An arginine stood out in the target's binding site, offering both a charged tip and a greasy stem at the edge of a patch of nonpolar side chains. The target was a DUF3572 family protein from Pseudomonadota, possibly a single domain of it, and the binder was a helical miniprotein of 80 residues. Every structure and outcome described here was computed, and none was measured.

Target sequence: MARPGKKPSALDREAAEAIALQGLTFLAEDAARMLRFLKLTGLELDEVRGRAGTPELSLAVLEHLAGDESLLLVFAASRGVAAESVSRAIALLDGAHL

Starting binder sequence: MSAEERFERYIEEALAEIERLLRRARRDEAHRRMLRRLRRALERLRREGFDADEFIALEAVIFALKLIGREIDREERRRR

This is the structural model for those sequences.
């Protein structure tokens, strides 16, 4: 009752966006990680910059992390967060679509 | 101006921006850790020299810095 199906609040979305920012900076810290992100998503860096501040960019980053288990575990360890917080952030940002 | 000269200039500007943001984010350890990690990434790029992949990496760091700066600006407005 309390959690599933509940519409995310602005605070929940803000927390999910904070995790996405940590994800983006984690990718930017390593040239190989950033280049792999761009290659696998098919995005050019100009397109990434044009999506600044959008949930679409946040989702692209989070989904990239979630889709690569070893990368996800490195990210989670380096930031001191639980790996499932990435999946939770995806659900929060994706659940706001309609 | 050569692409190599532009690369070096952008690194210097990004390092200066990191130092400015670190002074503003004194009580925000999460942002400070991100800024310090990006500073190390820039120092590696400077040592390794210029090529096309390193230019893309540099631009990605600059973009991440702009996003962190926007978050610091937003938090300062809320706390005032």
């Amino acid at each position: 009752m309390a959690r599933p199906g509940k519409k995310p609040s602005a605070l929940d979305r803000e927390a999910a966006e904070a995790i996405a920012l940590q994800g983006l900076t984690f990718l930017a810290e390593d040239a190989a990680r950033m280049l792999r992100f761009l290659k696998l998503t098919g995005l050019e860096l100009d397109e990434v910059r044009g999506r600044a501040g959008t949930p679409e960019l946040s989702l692209a980053v989070l989904e990239h992390l979630a889709g690569d288990e070893s990368l996800l575990l490195v990210f989670a360890a380096s930031r001191g967060v639980a790996a499932e917080s990435v999946s939770r952030a995806i659900a929060l940002l994706d659940g706001a679509h309609l | 101006m050569s692409a190599e000269e532009r690369f070096e200039r952008y690194i210097e500007e990004a390092l200066a921006e990191i130092e400015r943001l670190l002074r503003r984010a004194r009580r925000d350890e999460a942002h400070r850790r991100m800024l310090r990690r990006l500073r190390r990434a820039l120092e590696r790029l400077r040592r390794e020299g210029f090529d096309a992949d390193e230019f893309i990496a540099l631009e990605a760091v600059i973009f991440a810095l702009k996003l962190i700066g926007r978050e610091i600006d937003r938090e300062e407005r809320r706390r005032r």

That arginine, R49, formed a salt bridge with the binder's E59. The binder's third helix lay along a largely nonpolar stretch of the target that included L21, L24, A31, L35 and L45, while its second helix met the target around T25 and E29. Each trial placed one mutation in the best design so far, initially the starting design.

The first trial was F63D. The binder's F63, on the third helix, rested in a pocket formed by the target's L24, V48, R49, A52 and L57. In the computational screen, the mutation was predicted to weaken binding greatly. The model could no longer place the binder with confidence. Aspartate is short and charged, and it probably left the pocket unfilled while bringing a carboxylate among nonpolar groups.

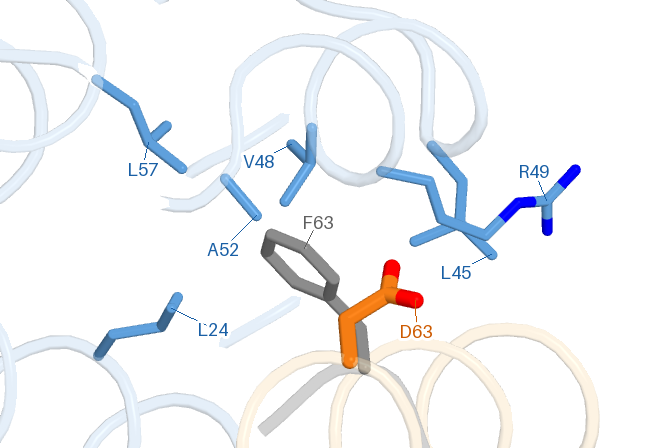
F63D beside the target's L24, V48, R49, A52 and L57, with the old side chain in gray, the new one in orange and target residues in blue. Each close-up shows one of several predicted models, with close polar atoms joined by dashes; a bond that most other predictions lack is treated as absent in the text.

The second trial, F63W, exchanged the same phenyl ring for the larger indole. The variant behaved in the model as a severely compromised binder, and no reliable arrangement of the complex emerged. Tryptophan is both aromatic and hydrophobic, so the likely difficulty was its bulk in a pocket of limited room.

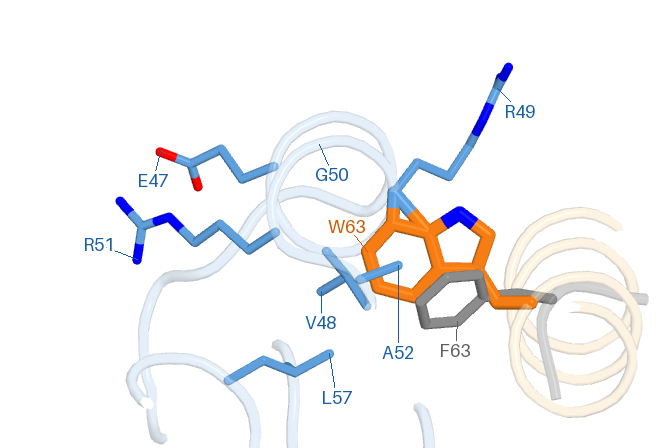
F63W with the target's V48, R49, A52 and L57.

The third trial moved to the second helix with L38K. The binder's L38 lay against the target's A28 and E29. Per the model, binding fell far below that of the best design so far, and the binder's position became uncertain. Although a lysine might seem a natural partner for E29, its long, flexible chain was probably a poor substitute for the compact branched end of leucine.

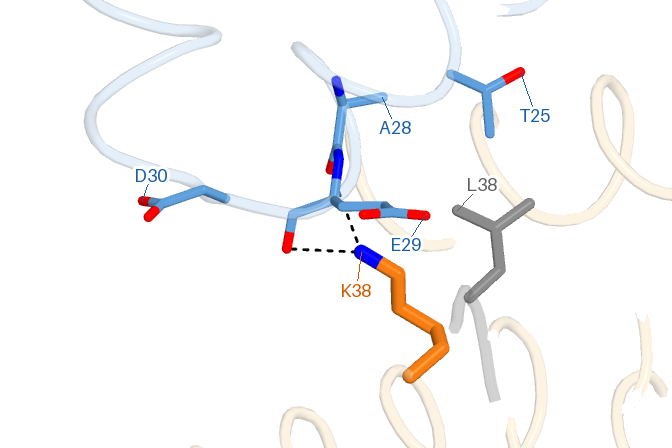
L38K near the target's T25, A28, E29 and D30.

In the fourth trial, F63E put a glutamate where the ring had met the target's R49 and its nonpolar neighbors. Owing to this mutation, the complex was predicted to weaken sharply. It had no dependable docked structure. Glutamate reaches farther than aspartate, but any attraction to R49 apparently could not repay the cost of taking a charge out of water.

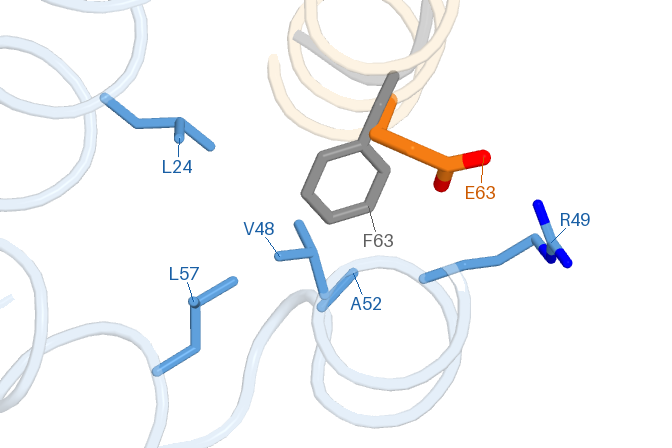
F63E among the target's L24, V48, R49, A52 and L57.

The fifth trial, R78E, reversed a charge near the end of the binder's third helix, where R78 formed a salt bridge with the target's E14. The computed verdict was a large loss. The new glutamate made no lasting contact with the target. An attractive pair had become two like charges, which suggested that this bridge mattered despite its peripheral position.

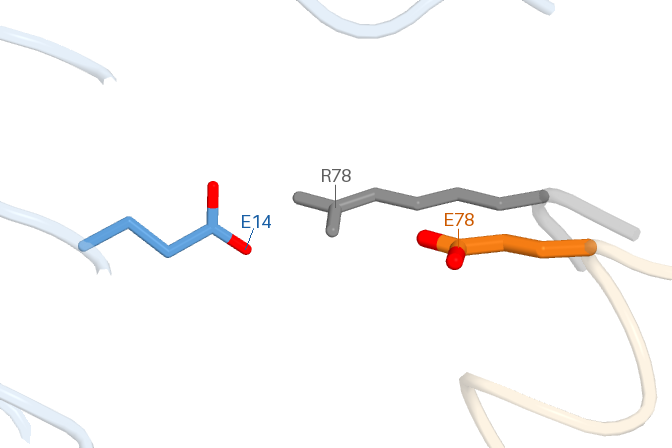
R78E and the target's E14.

The sixth trial, F63M, offered a flexible nonpolar chain to the pocket between the target's L24 and A52. The screen predicted plainly weaker binding, though the drop was smaller than for the earlier replacements of F63. Methionine still touched L24, V48 and R49 but did not reach A52 or L57. Its nonpolar character probably suited the pocket, while its slender, mobile chain fitted less snugly than the ring.

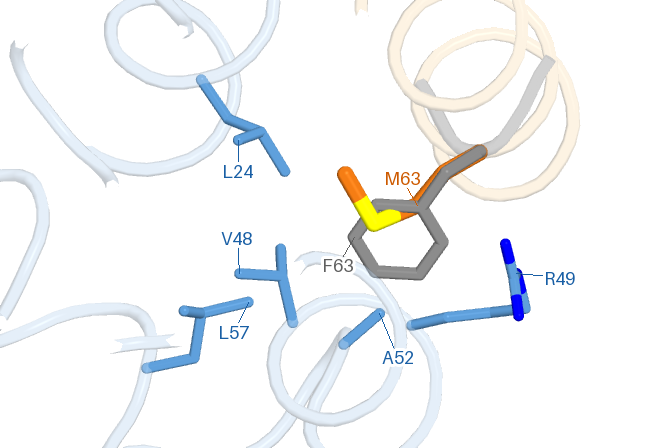
F63M with the target's L24, V48, R49, A52 and L57.

The seventh trial was D53S, on the third helix, where the binder's D53 leaned against the target's L35. This variant behaved as a much poorer binder in the prediction, with no trustworthy placement on the target. The contact with a leucine did not explain so large an effect. Aspartate often stabilizes the first turn of a helix, so its role may have been partly structural.

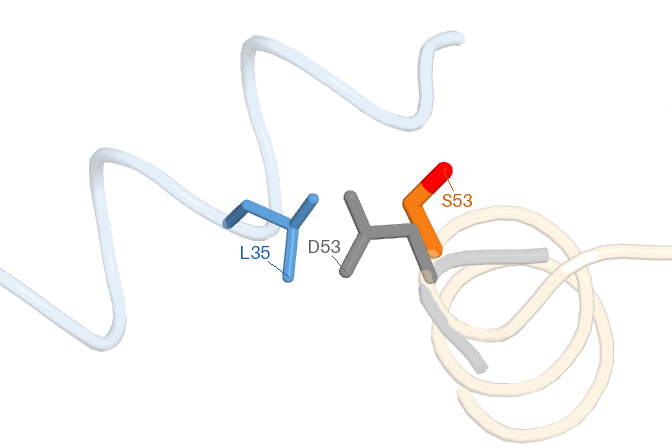
D53S next to the target's L35.

The eighth trial was R37M. The binder's R37, on the second helix, lay against the target's E29 and close to the like charge of the target's R79. According to the model, binding moved steeply downward. Methionine kept the contact with E29 and removed the potential repulsion, so the contacts alone did not account for the result. Possibly a positive charge near E29 was worth more than the nearness of R79 cost.

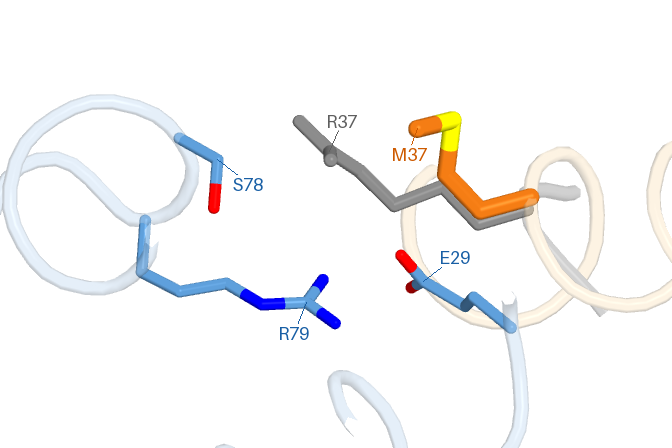
R37M with the target's E29, S78 and R79.

The ninth trial, F63R, replaced the ring in the pocket at the target's L24 and L57 with a long basic side chain. With this mutation the modelled complex weakened greatly, and the binder found no well-defined seat. The pocket seemed no more hospitable to positive charge than to negative, and the target's R49 may have added repulsion.

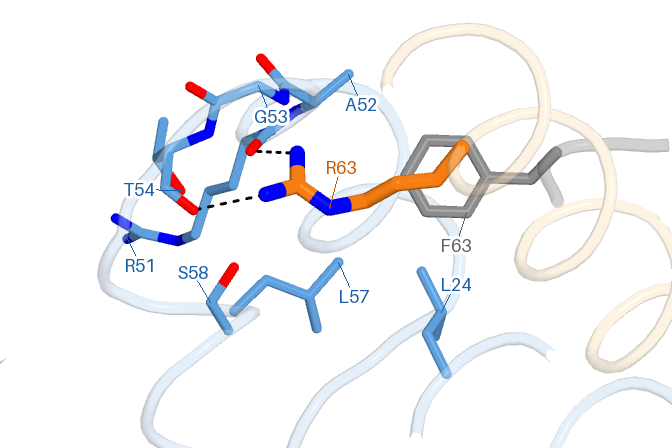
F63R near the target's L24, R51, A52 and L57.

The tenth trial was A64W. The binder's A64, next to F63 on the third helix, only grazed the target's T25 and A28. The prediction was a heavy loss, and the model could not settle on a bound structure. Light contact by an alanine need not mean that there is space to fill. Here the helices probably approached too closely to admit an indole.

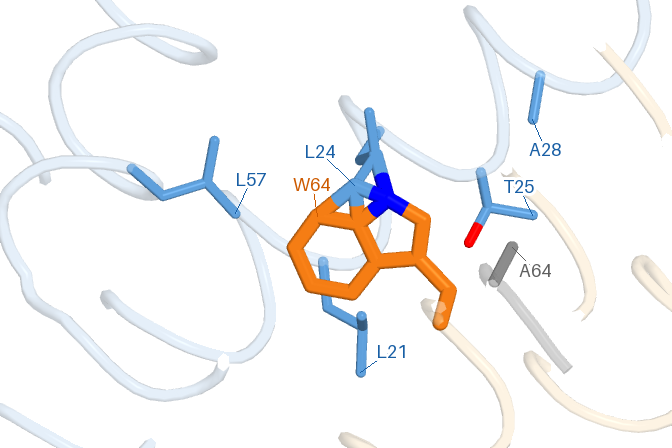
A64W with the target's L21, L24, T25, A28 and L57.

The eleventh trial, F63Y, added a single hydroxyl to the ring enclosed by the target's L24, V48, R49, A52 and L57. In the screen, it was predicted to weaken binding severely. The docking again became unreliable. The hydroxyl both lengthens the side chain and needs a hydrogen-bond partner, and the pocket probably lacked the depth or the polarity to accept it.

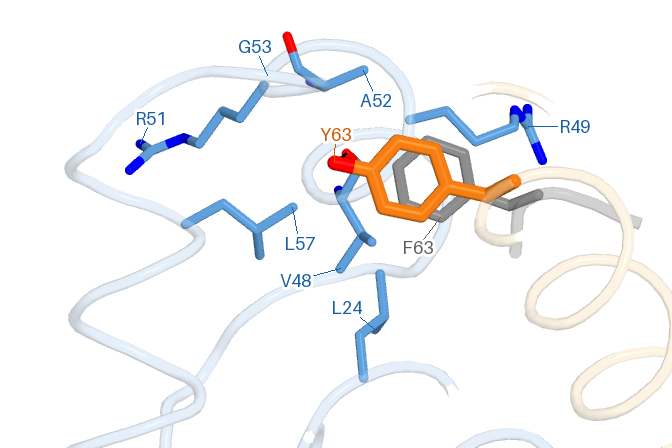
F63Y among the target's L24, V48, R49, A52 and L57.

The twelfth trial was V61I, on the third helix, where the binder's V61 just brushed the target's A28. The variant behaved as a greatly improved binder in the model and became the best design so far. I61 now sat firmly against A28, while the binder's L38 gave up its own contact with that residue. The extra carbon probably closed a small gap over the alanine while preserving the branched, nonpolar character of valine.

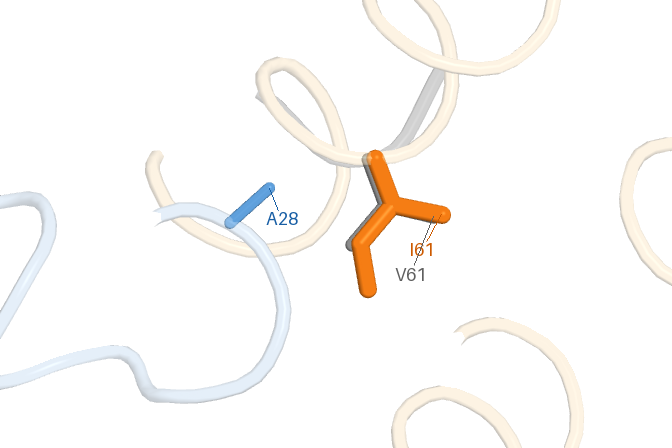
V61I and the target's A28.

The thirteenth trial added E54L to the design carrying V61I. The binder's E54, also on the third helix, had no persistent contact with the target. Per the model, binding moved clearly upward, and this mutation too was carried forward. L54 lightly touched the target's A31, the binder's L38 regained A28, and the salt bridge from the binder's E59 to the target's R49 disappeared. So faint a new contact explained the gain only in part. Removing a charge beside a nonpolar surface may have helped, as may leucine's preference for helices.

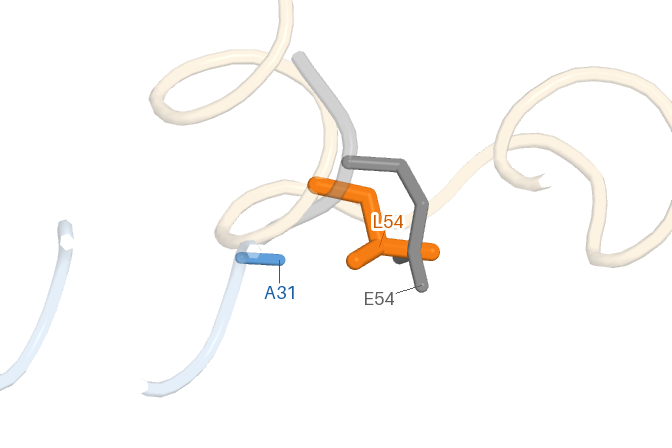
E54L and the target's A31.

The fourteenth trial tested L38M in the design carrying both mutations, where the binder's L38 again met the target's A28 and E29. Owing to the exchange, the complex was predicted to weaken greatly. Yet methionine kept both contacts and also reached the target's T25, and the binder's R37 gained a salt bridge with E29, although the binder's M34 lost its hold on T25. These changes did not readily explain the loss. Taken with L38K, the result suggested that the position needed the shape of leucine more than a longer, unbranched chain.

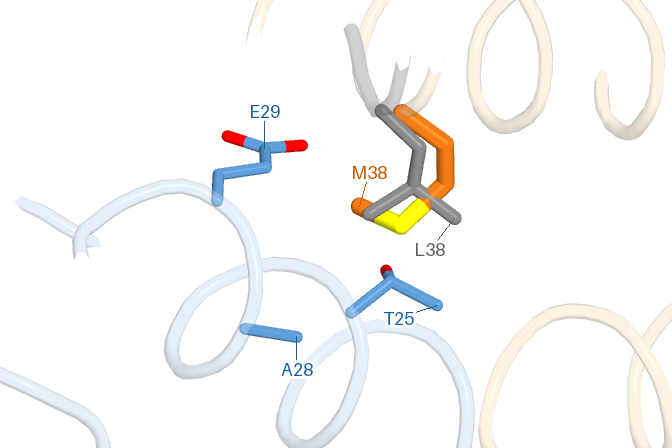
L38M with the target's T25, A28 and E29.

The fifteenth trial, I68L, swapped one isomer for another on the third helix, where I68 rested on the target's L21 and T25. The computed verdict was roughly neutral, and the mutation was not kept. L68 only skimmed L21, and the binder's L67 and L38 lost their contacts with L21 and A28, respectively. Meanwhile the binder's A64 settled against the target's L24 and T25. A small shift of the helix seemed to have traded one set of contacts for another of similar worth.

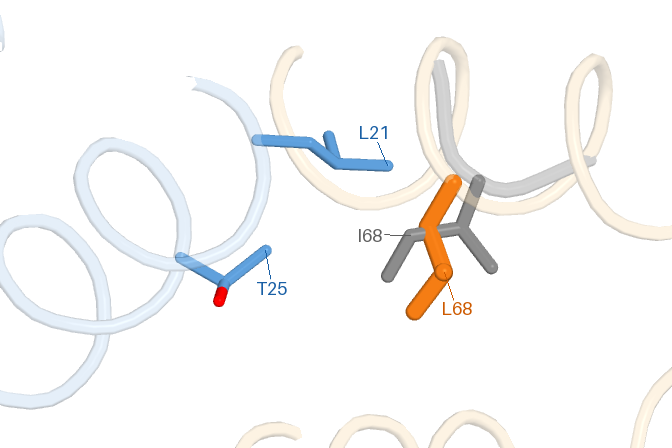
I68L beside the target's L21 and T25.

The sixteenth trial, F63I, put a branched aliphatic side chain in place of the ring that touched the target's L24, V48, R49, A52 and L57. The screen predicted essentially unchanged binding, and the best design so far retained F63. Isoleucine held V48 and R49 and picked up the target's L45, but let go of L24, A52 and L57. The binder's E59 recovered its bridge to R49, while its L38 lost A28 and E29. An aromatic ring was thus apparently dispensable if another fairly rigid nonpolar group took its place. The comparison with methionine was imperfect, however, because only isoleucine was tested alongside V61I and E54L.

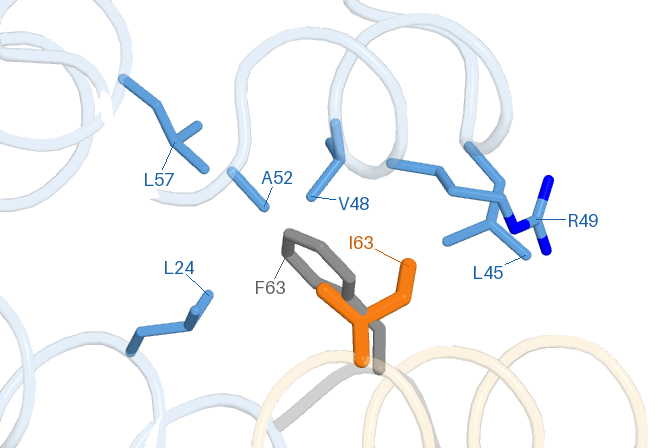
F63I with the target's L24, L45, V48, R49, A52 and L57.

The seventeenth trial was E59F. In the best design so far, the binder's E59 lay against the target's L45, without a salt bridge to R49. The variant behaved as a far weaker binder in the model, which could not dock it convincingly. Loss of a bridge that was already absent was an unlikely cause. The ring may have crowded L45, or a negative charge near R49 may have remained useful at longer range.

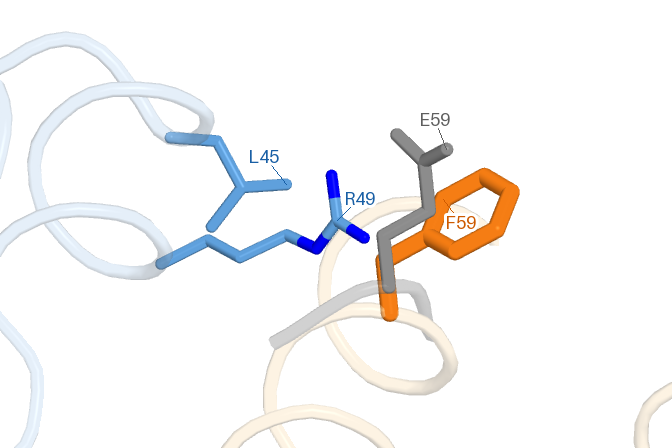
E59F near the target's L45 and R49.

The best design overall carried V61I and E54L. It was predicted to bind far better than the starting design, and its interface was modelled with confidence.

Final binder sequence: MSAEERFERYIEEALAEIERLLRRARRDEAHRRMLRRLRRALERLRREGFDADLFIALEAIIFALKLIGREIDREERRRR

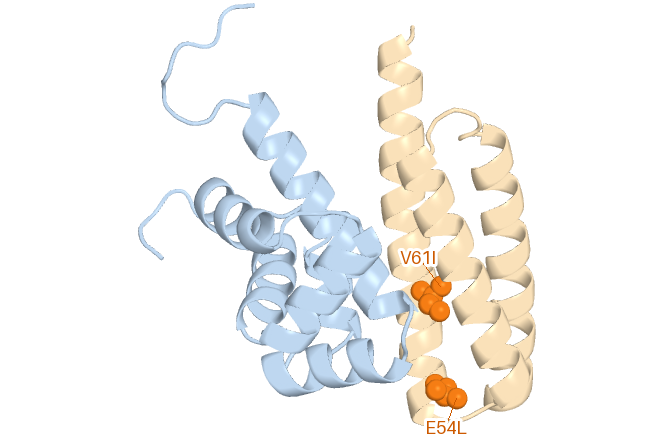
The whole final complex, with the target in pale blue, the binder in pale orange and the side chains that differ from the start as orange spheres.

The predictions favored a binder whose third helix laid closely fitted nonpolar side chains along this target. The pocket at the target's L24, V48, R49, A52 and L57 called for phenylalanine at binder position 63, with isoleucine a comparable alternative. Methionine fared worse there, and charges, tyrosine and tryptophan far worse. Around the target's A28, the model preferred isoleucine at binder position 61, leucine over lysine or methionine at 38, and alanine over tryptophan at 64. Leucine was favored over glutamate at 54, beside the target's A31, and either isoleucine or leucine served at 68, near the target's L21.

Around that core, the predictions favored keeping the binder's charged residues: R78 opposite the target's E14, R37 by E29, D53 by L35, and E59 by L45 and R49. The changes to avoid were putting charge in the pocket, forcing large rings into close quarters and stripping these charges from the rim.